Interviewer: The target is Redox-active disulfide protein 2, from the Parcubacteria group: MKIEVIGSGCKKCSNLFELTKVVISEMGIKDAVLYSTDINKIITLGLISSPILTIDDKPILVGILPDKEKLKDIISKNI

The starting nanobody, numbered sequentially, is: QVQLVESGGGLVQVGGSLRLSCVVSGSVLSLALMGWYRQAPGKRREMVADIYANGRTNYAGSVKGRFTISRDNAKKTSYLQMNNVKPEDTGVYYCRLLDAEVYWGQGTQVTVSS

Predicted structure:
Amino acid sequence: MKIEVIGSGCKKCSNLFELTKVVISEMGIKDAVLYSTDINKIITLGLISSPILTIDDKPILVGILPDKEKLKDIISKNI
Amino acid sequence: QVQLVESGGGLVQVGGSLRLSCVVSGSVLSLALMGWYRQAPGKRREMVADIYANGRTNYAGSVKGRFTISRDNAKKTSYLQMNNVKPEDTGVYYCRLLDAEVYWGQGTQVTVSS
Repeated sequence: MKIEVIGSGCKKCSNLFELTKVVISEMGIKDAVLYSTDINKIITLGLISSPILTIDDKPILVGILPDKEKLKDIISKNI
Repeated sequence: QVQLVESGGGLVQVGGSLRLSCVVSGSVLSLALMGWYRQAPGKRREMVADIYANGRTNYAGSVKGRFTISRDNAKKTSYLQMNNVKPEDTGVYYCRLLDAEVYWGQGTQVTVSS
């Protein structure tokens, strides 16, 4: 399973990356969480907001930084 | 409250056609990505097709050339045209919407009979 946060390098983006690492660890998931600032990934996905969280290259979260419990819920419904 | 309602499922003969619809209700921002997934009994849910707001489409290899996804933004609706259906297309088809976060429909059964 590929878990990736795509961001512009902003504070919201880095916060989502760090929070995603915490949530993935608490869920017992062994896969690494990747972070990318490659803007071409955002353009290729046809999206206009960051950060983006993807699971296996599919976006599941766009443009928001949820709290930990909300993020856990979002991830669990998309794995 | 965002809700997704699928329709158009049912029984279809091998080689036949069926059109699925998914209507989104509630307050949405962008309808960033609309899609269709399916799940056969005892199997994992798999992506079938999706379509971005800019019109970009993706298809599972098993349906490419047979299925077509489209969307009508004014009606907040996505469509899956299923042509030349095969027995392996049998399953529950779920509408998926990404609009900040992901929403799912309740699913509609498609059964391909010989």

Designer: Every structure and every effect on binding here is computed by a prediction model, not measured.

Interviewer: The binder's R56 hydrogen-bonds to the backbone of target T44, while its A100 pairs backbones with target V62 and touches I64. Would R56D with A100F be a step backward?

Designer: Yes, predicted binding worsens. The variant has no reliable pose, so neither change can be singled out.

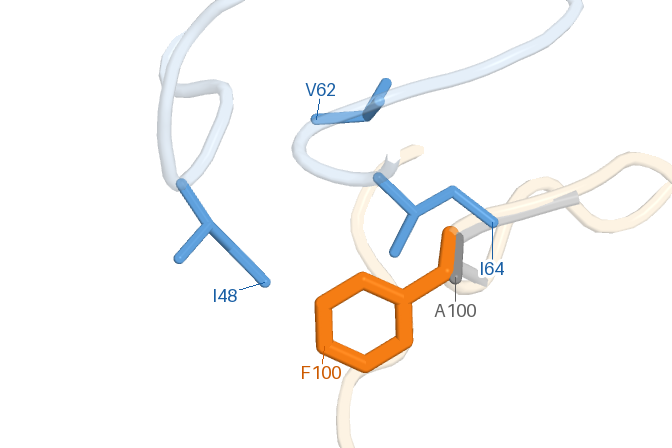
A100F near target I48, V62 and I64, with the old side chain gray, the new one orange and target residues blue. Only one of the repeated predictions is pictured each time, with dashes for its possible hydrogen bonds; a bond that most other predictions lack is treated as absent in the text.

Interviewer: Binder E101 forms a salt bridge with target K70. How does E101D affect affinity?

Designer: Predicted affinity decreases. The placement is uncertain, but the shorter aspartate may reach K70 less easily.

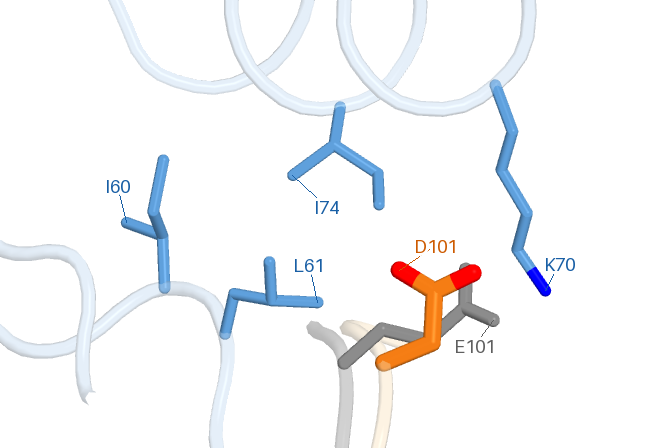
E101D near target I60, K70 and I74.

Interviewer: Take A100L with E101W, at those same positions facing target V62, I64 and K70. Is binding diminished?

Designer: No, it is predicted to be enhanced, and this becomes the running best. L100 keeps alanine's contacts, while W101 trades the salt bridge for packing against target I64, K70 and I74. Binder V102 now pairs backbones with target I60, and binder W104 hydrogen-bonds to target K77 and N78. The added nonpolar bulk may seat CDR3 better.

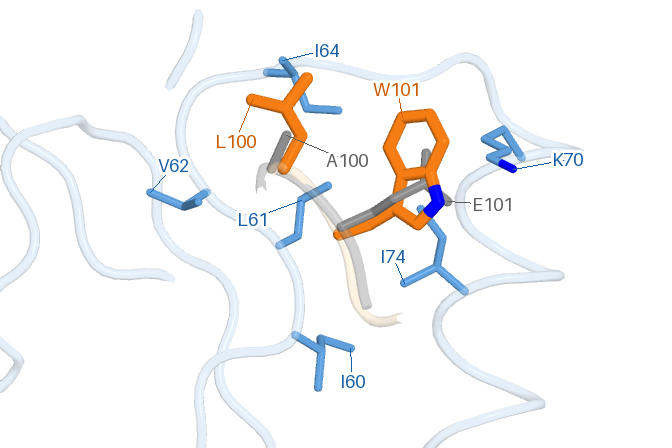
A100L and E101W near target V62, I64, K70 and I74.

Interviewer: Binder L33 touches target P59, whose backbone accepts a hydrogen bond from binder R96. V102 rests on target I60 and N78. Do L33F, R96Q and V102I together tighten or loosen binding?

Designer: They loosen it greatly, by the look of the prediction. No dependable pose emerges to explain why.

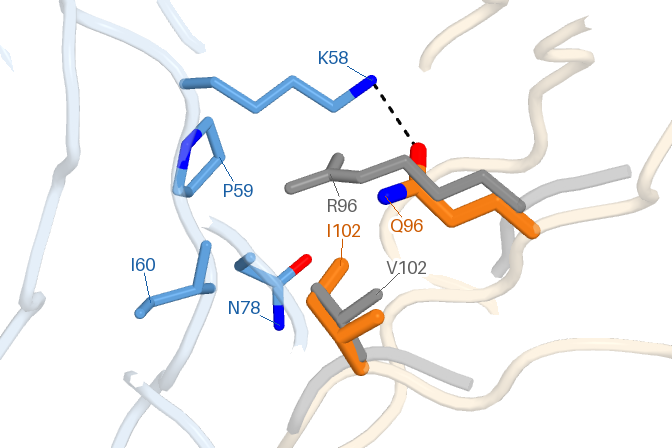
V102I and R96Q near target P59, I60 and N78.

Interviewer: Binder Y52 lies against target L45 and L47, and L100 against target I64. Does Y52W with L100M gain affinity?

Designer: No, it reduces predicted affinity. Both positions keep their partners, but binder L33 leaves target P59, and R56 loses its packing on target T44 while bonding to the L45 backbone. The neighbours may be nudged out of place.

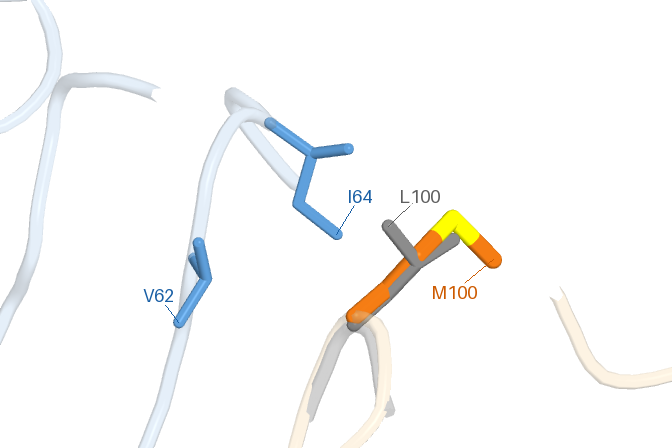
L100M near target V62 and I64.

Interviewer: V102T alters the valine resting on target I60 and N78. Is this variant stronger or weaker than the running best?

Designer: Weaker, as modelled. Threonine keeps the backbone pairing and adds a hydrogen bond to the I60 backbone, but stops packing against that residue, apparently a poor trade.

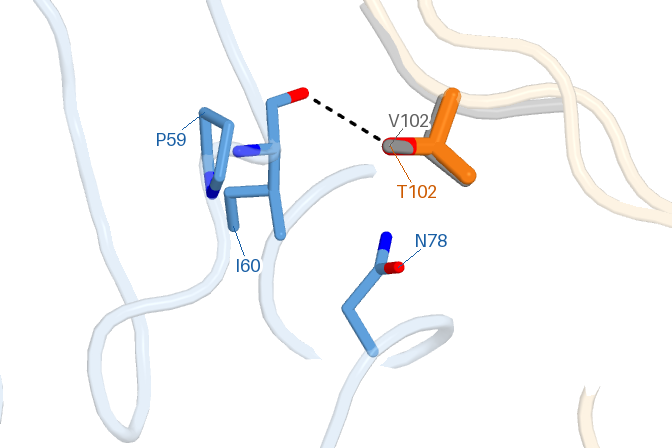
V102T near target P59, I60 and N78.

Interviewer: Binder N54 grazes target G46, while L98 nestles among target L47, P59, I60, L61 and V62. Would N54S with L98A be a step backward?

Designer: Yes, predicted binding worsens sharply, with no trustworthy pose. Alanine probably leaves a hollow in that hydrophobic patch, though its effect isn't isolated.

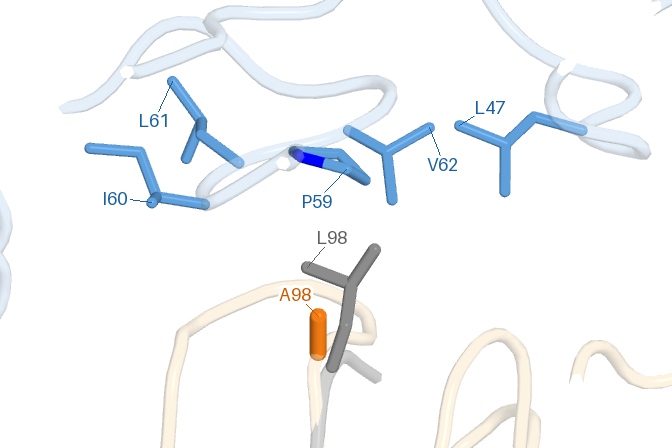
L98A, laid onto the earlier design's pose, near target L47, P59, I60 and V62.

Interviewer: In CDR2, R56 bonds to target T44, and binder N58 only brushes target K58. What does R56I with N58D do to affinity?

Designer: Predicted affinity increases, and both changes carry forward. Binder D58 forms a salt bridge with target K58, while I56 hardly reaches T44. The new charge pair plausibly outweighs the lost hydrogen bond.

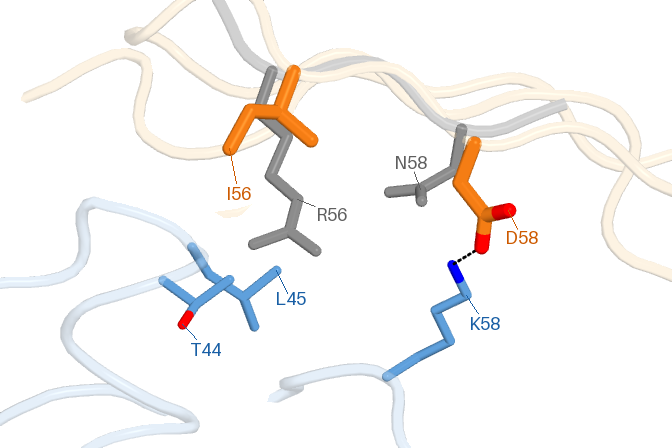
R56I and N58D near target T44, L45 and K58.

Interviewer: Binder R96 bonds to target P59, and L100 and W101 both cover target I64. Is binding diminished with R96K, L100I and W101Y?

Designer: Yes, in the prediction. I100 preserves leucine's contacts, but K96 finds no lasting partner. Y101 hydrogen-bonds to target K70 and still touches I74, yet gives up I64, perhaps because its ring is smaller.

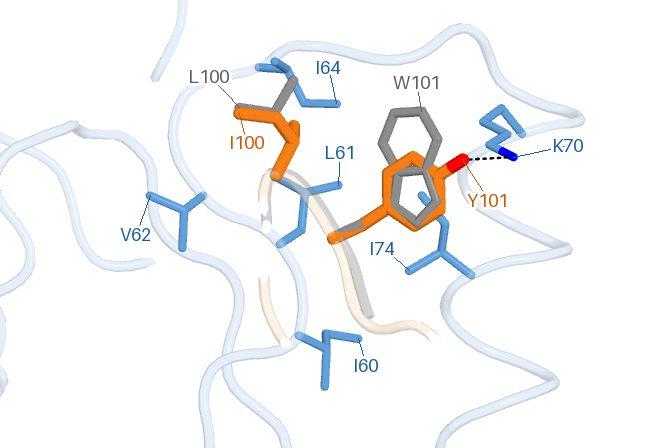
W101Y and L100I near target V62, I64, K70 and I74.

Interviewer: In CDR1, A32 just skims target L47. Does A32L tighten or loosen binding?

Designer: It tightens modelled binding and joins the running best. Leucine packs against target L47 and V62, probably burying nonpolar surface that alanine cannot reach.

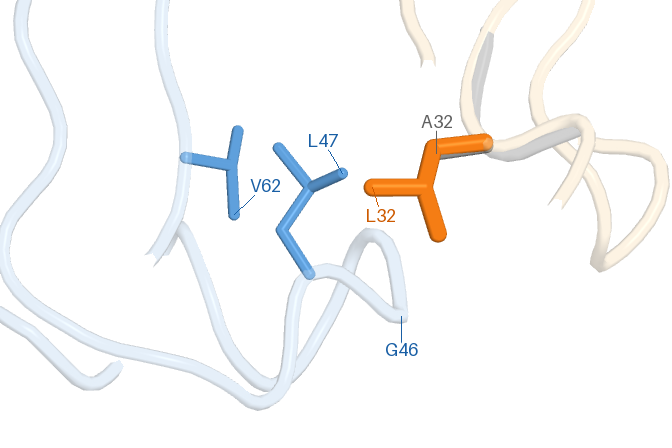
A32L near target G46, L47 and V62.

Interviewer: With L32 in place, binder V102 still sits on target I60 and N78. Is V102T a gain-of-affinity change here?

Designer: No, predicted affinity falls steeply. Threonine again swaps packing on I60 for a hydrogen bond. The contacts don't explain the larger penalty.

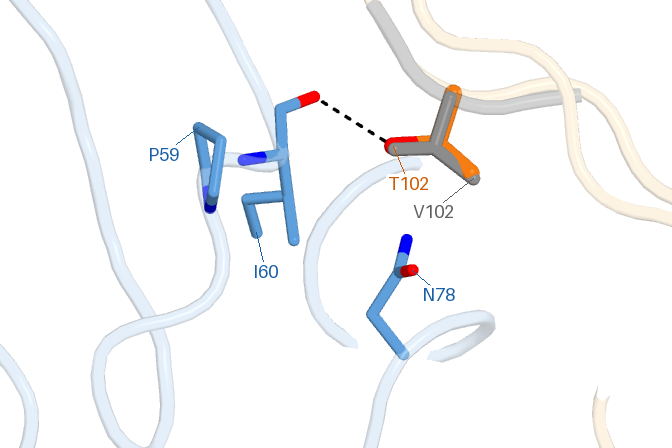
V102T beside target P59, I60 and N78.

Interviewer: Binder Y52 contacts target L45 and L47, and D58 pairs with target K58. Is a variant combining Y52R, D58S and V102T stronger or weaker?

Designer: Far weaker in the model, with no convincing placement. Serine cannot keep the salt bridge, and arginine puts charge beside leucines, so both may add to threonine's cost.

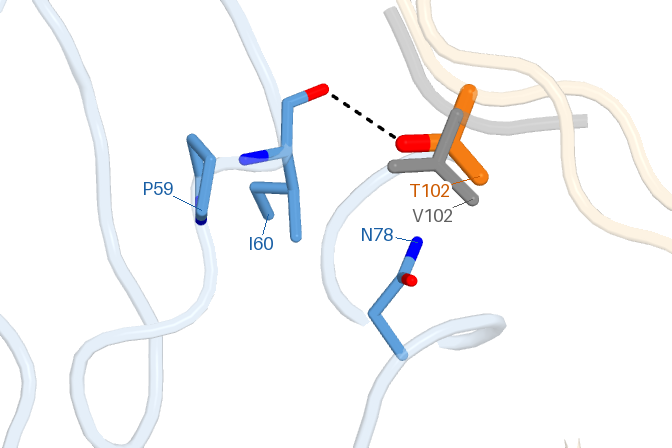
V102T with target P59, I60 and N78.

Interviewer: Binder L31 has no consistent contact, R96 bonds to the target P59 backbone, and V102 lies on target I60 and N78. Would L31M, R96Q and V102T be a step backward?

Designer: No, a predicted step forward, and all three are kept. M31 remains uninvolved, and Q96 lightly meets target N78. T102 now retains both backbone pairing and packing with I60 while hydrogen-bonding to N78. Removing arginine may let threonine settle differently, but no variant isolates that.

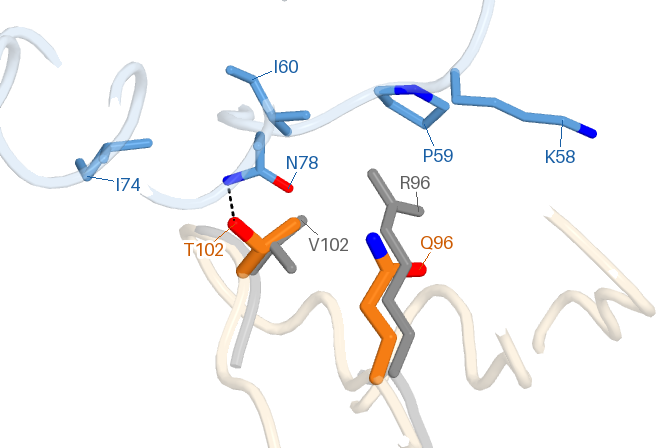
V102T and R96Q near target P59, I60 and N78.

Interviewer: Binder D50 also makes a salt bridge with target K58, and Q96 grazes target N78. How does D50Y with Q96E affect affinity?

Designer: Computed affinity decreases greatly. Binder E96 now bridges to K58, and binder Y50 and Y37 press against it, but the bridges from D50 and D58 vanish. That lysine seems better served by the CDR2 aspartates.

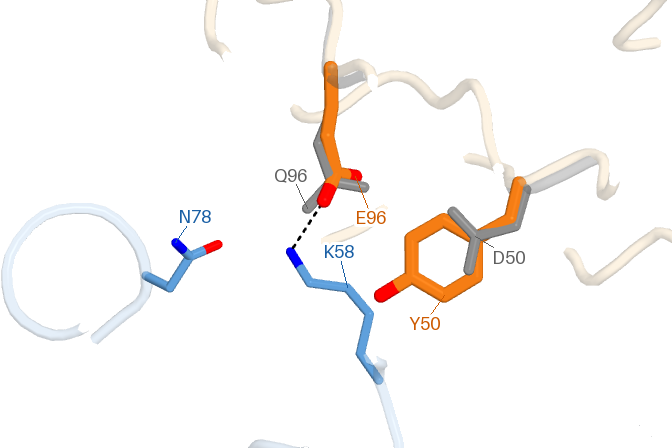
Q96E and D50Y near target K58 and N78.

Interviewer: Binder L98 sits against target P59, I60 and V62. Is binding diminished in the L98I variant?

Designer: Yes, severely, according to the prediction. There is no reliable pose, but branching nearer the backbone probably fits this patch badly.

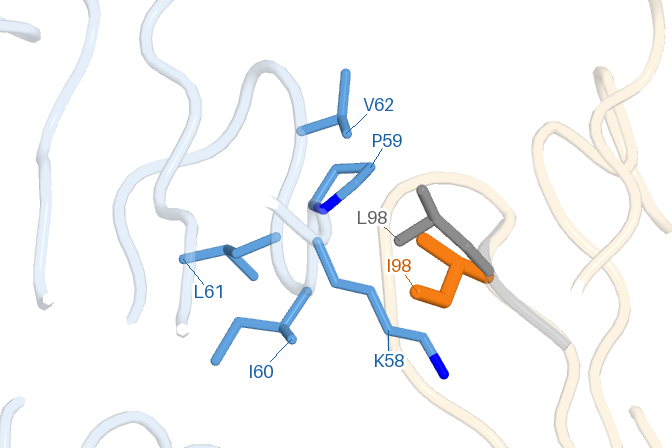
L98I near target P59, I60 and V62.

Interviewer: Binder L32 covers target L47 and V62, and T102 hydrogen-bonds to target N78. With L32G and T102V, is binding tightened or loosened?

Designer: Much loosened, as modelled. Glycine scarcely reaches L47, valine loses the N78 hydrogen bond, and binder I56 comes away from target L45. Both changes may contribute.

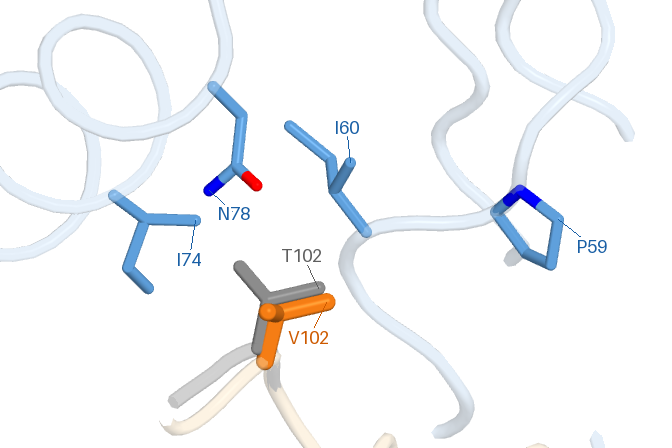
T102V near target P59, I60 and N78.

Interviewer: Binder Y52 leans on target L45. Does Y52K gain affinity?

Designer: No, predicted affinity drops sharply. Lysine still touches L45, but binder N54 loses its hydrogen bond to target T44, and I56 its packing on L45. The tyrosine ring may brace CDR2.

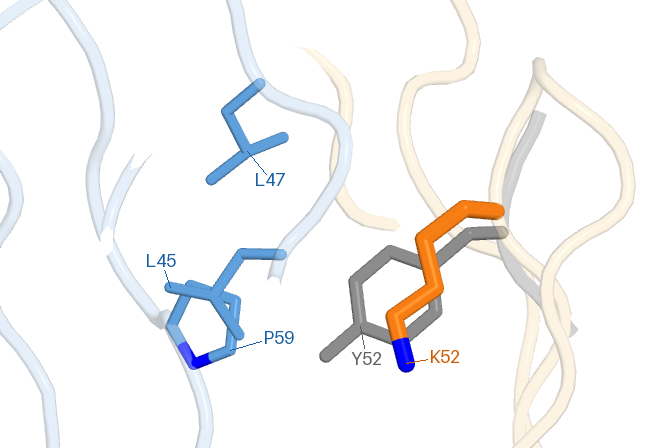
Y52K near target L45, L47 and P59.

Interviewer: Binder D50 and D58 hold target K58, and Y52 meets target L45. Is the D50G, Y52L and D58E variant stronger or weaker than the running best?

Designer: It is expected to be far weaker, and its pose is uncertain. Removing one acid, lengthening another and losing the ring could each disturb CDR2.

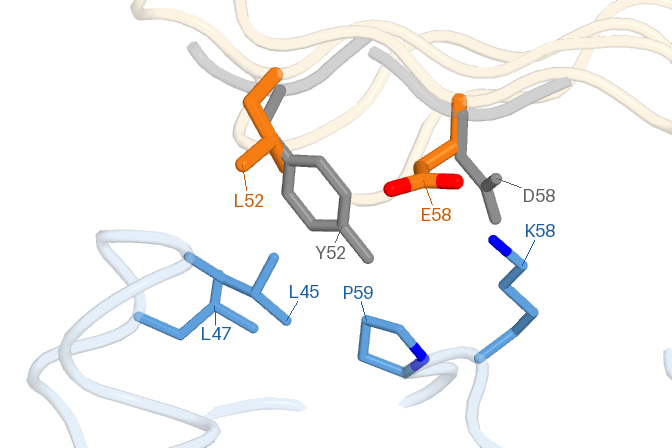
Y52L and D58E, laid onto the earlier design's pose, near target L45, L47 and K58.

Interviewer: Which design is best overall?

Designer: The one carrying L31M, A32L, R56I, N58D, R96Q, A100L, E101W and V102T. It has a confidently modelled interface and is predicted to bind far better than the start: QVQLVESGGGLVQVGGSLRLSCVVSGSVLSMLLMGWYRQAPGKRREMVADIYANGITDYAGSVKGRFTISRDNAKKTSYLQMNNVKPEDTGVYYCQLLDLWTYWGQGTQVTVSS

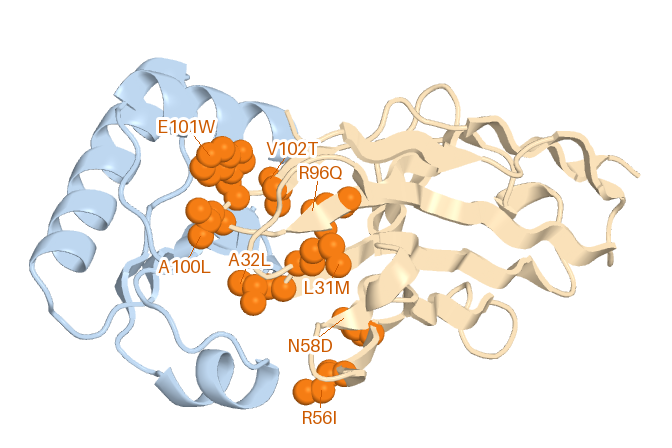
The final complex, with the target pale blue, the binder pale orange and side chains that differ from the start as orange spheres.

Interviewer: What does this target want from a binder?

Designer: The predictions favor a CDR3 that pairs backbones with target I60 and V62, surrounded by well-fitted hydrophobic side chains. On the binder, that means leucine at 98 over target P59, I60 and V62, leucine at 32 reaching target L47, and L100 with W101 covering target I64, K70 and I74.

In CDR2, they favor tyrosine at 52 against target L45 and aspartates at 50 and 58 around target K58. Binder T102 and W104 supply hydrogen bonds to target N78, though threonine is favored only alongside Q96 and M31, and valine does better without them.

They argue against isoleucine at 98, lysine at 52 and aspartate at 101. Less certainly, since those changes come in combinations, they also disfavor shrinking 32 or 98 and removing the CDR2 aspartates.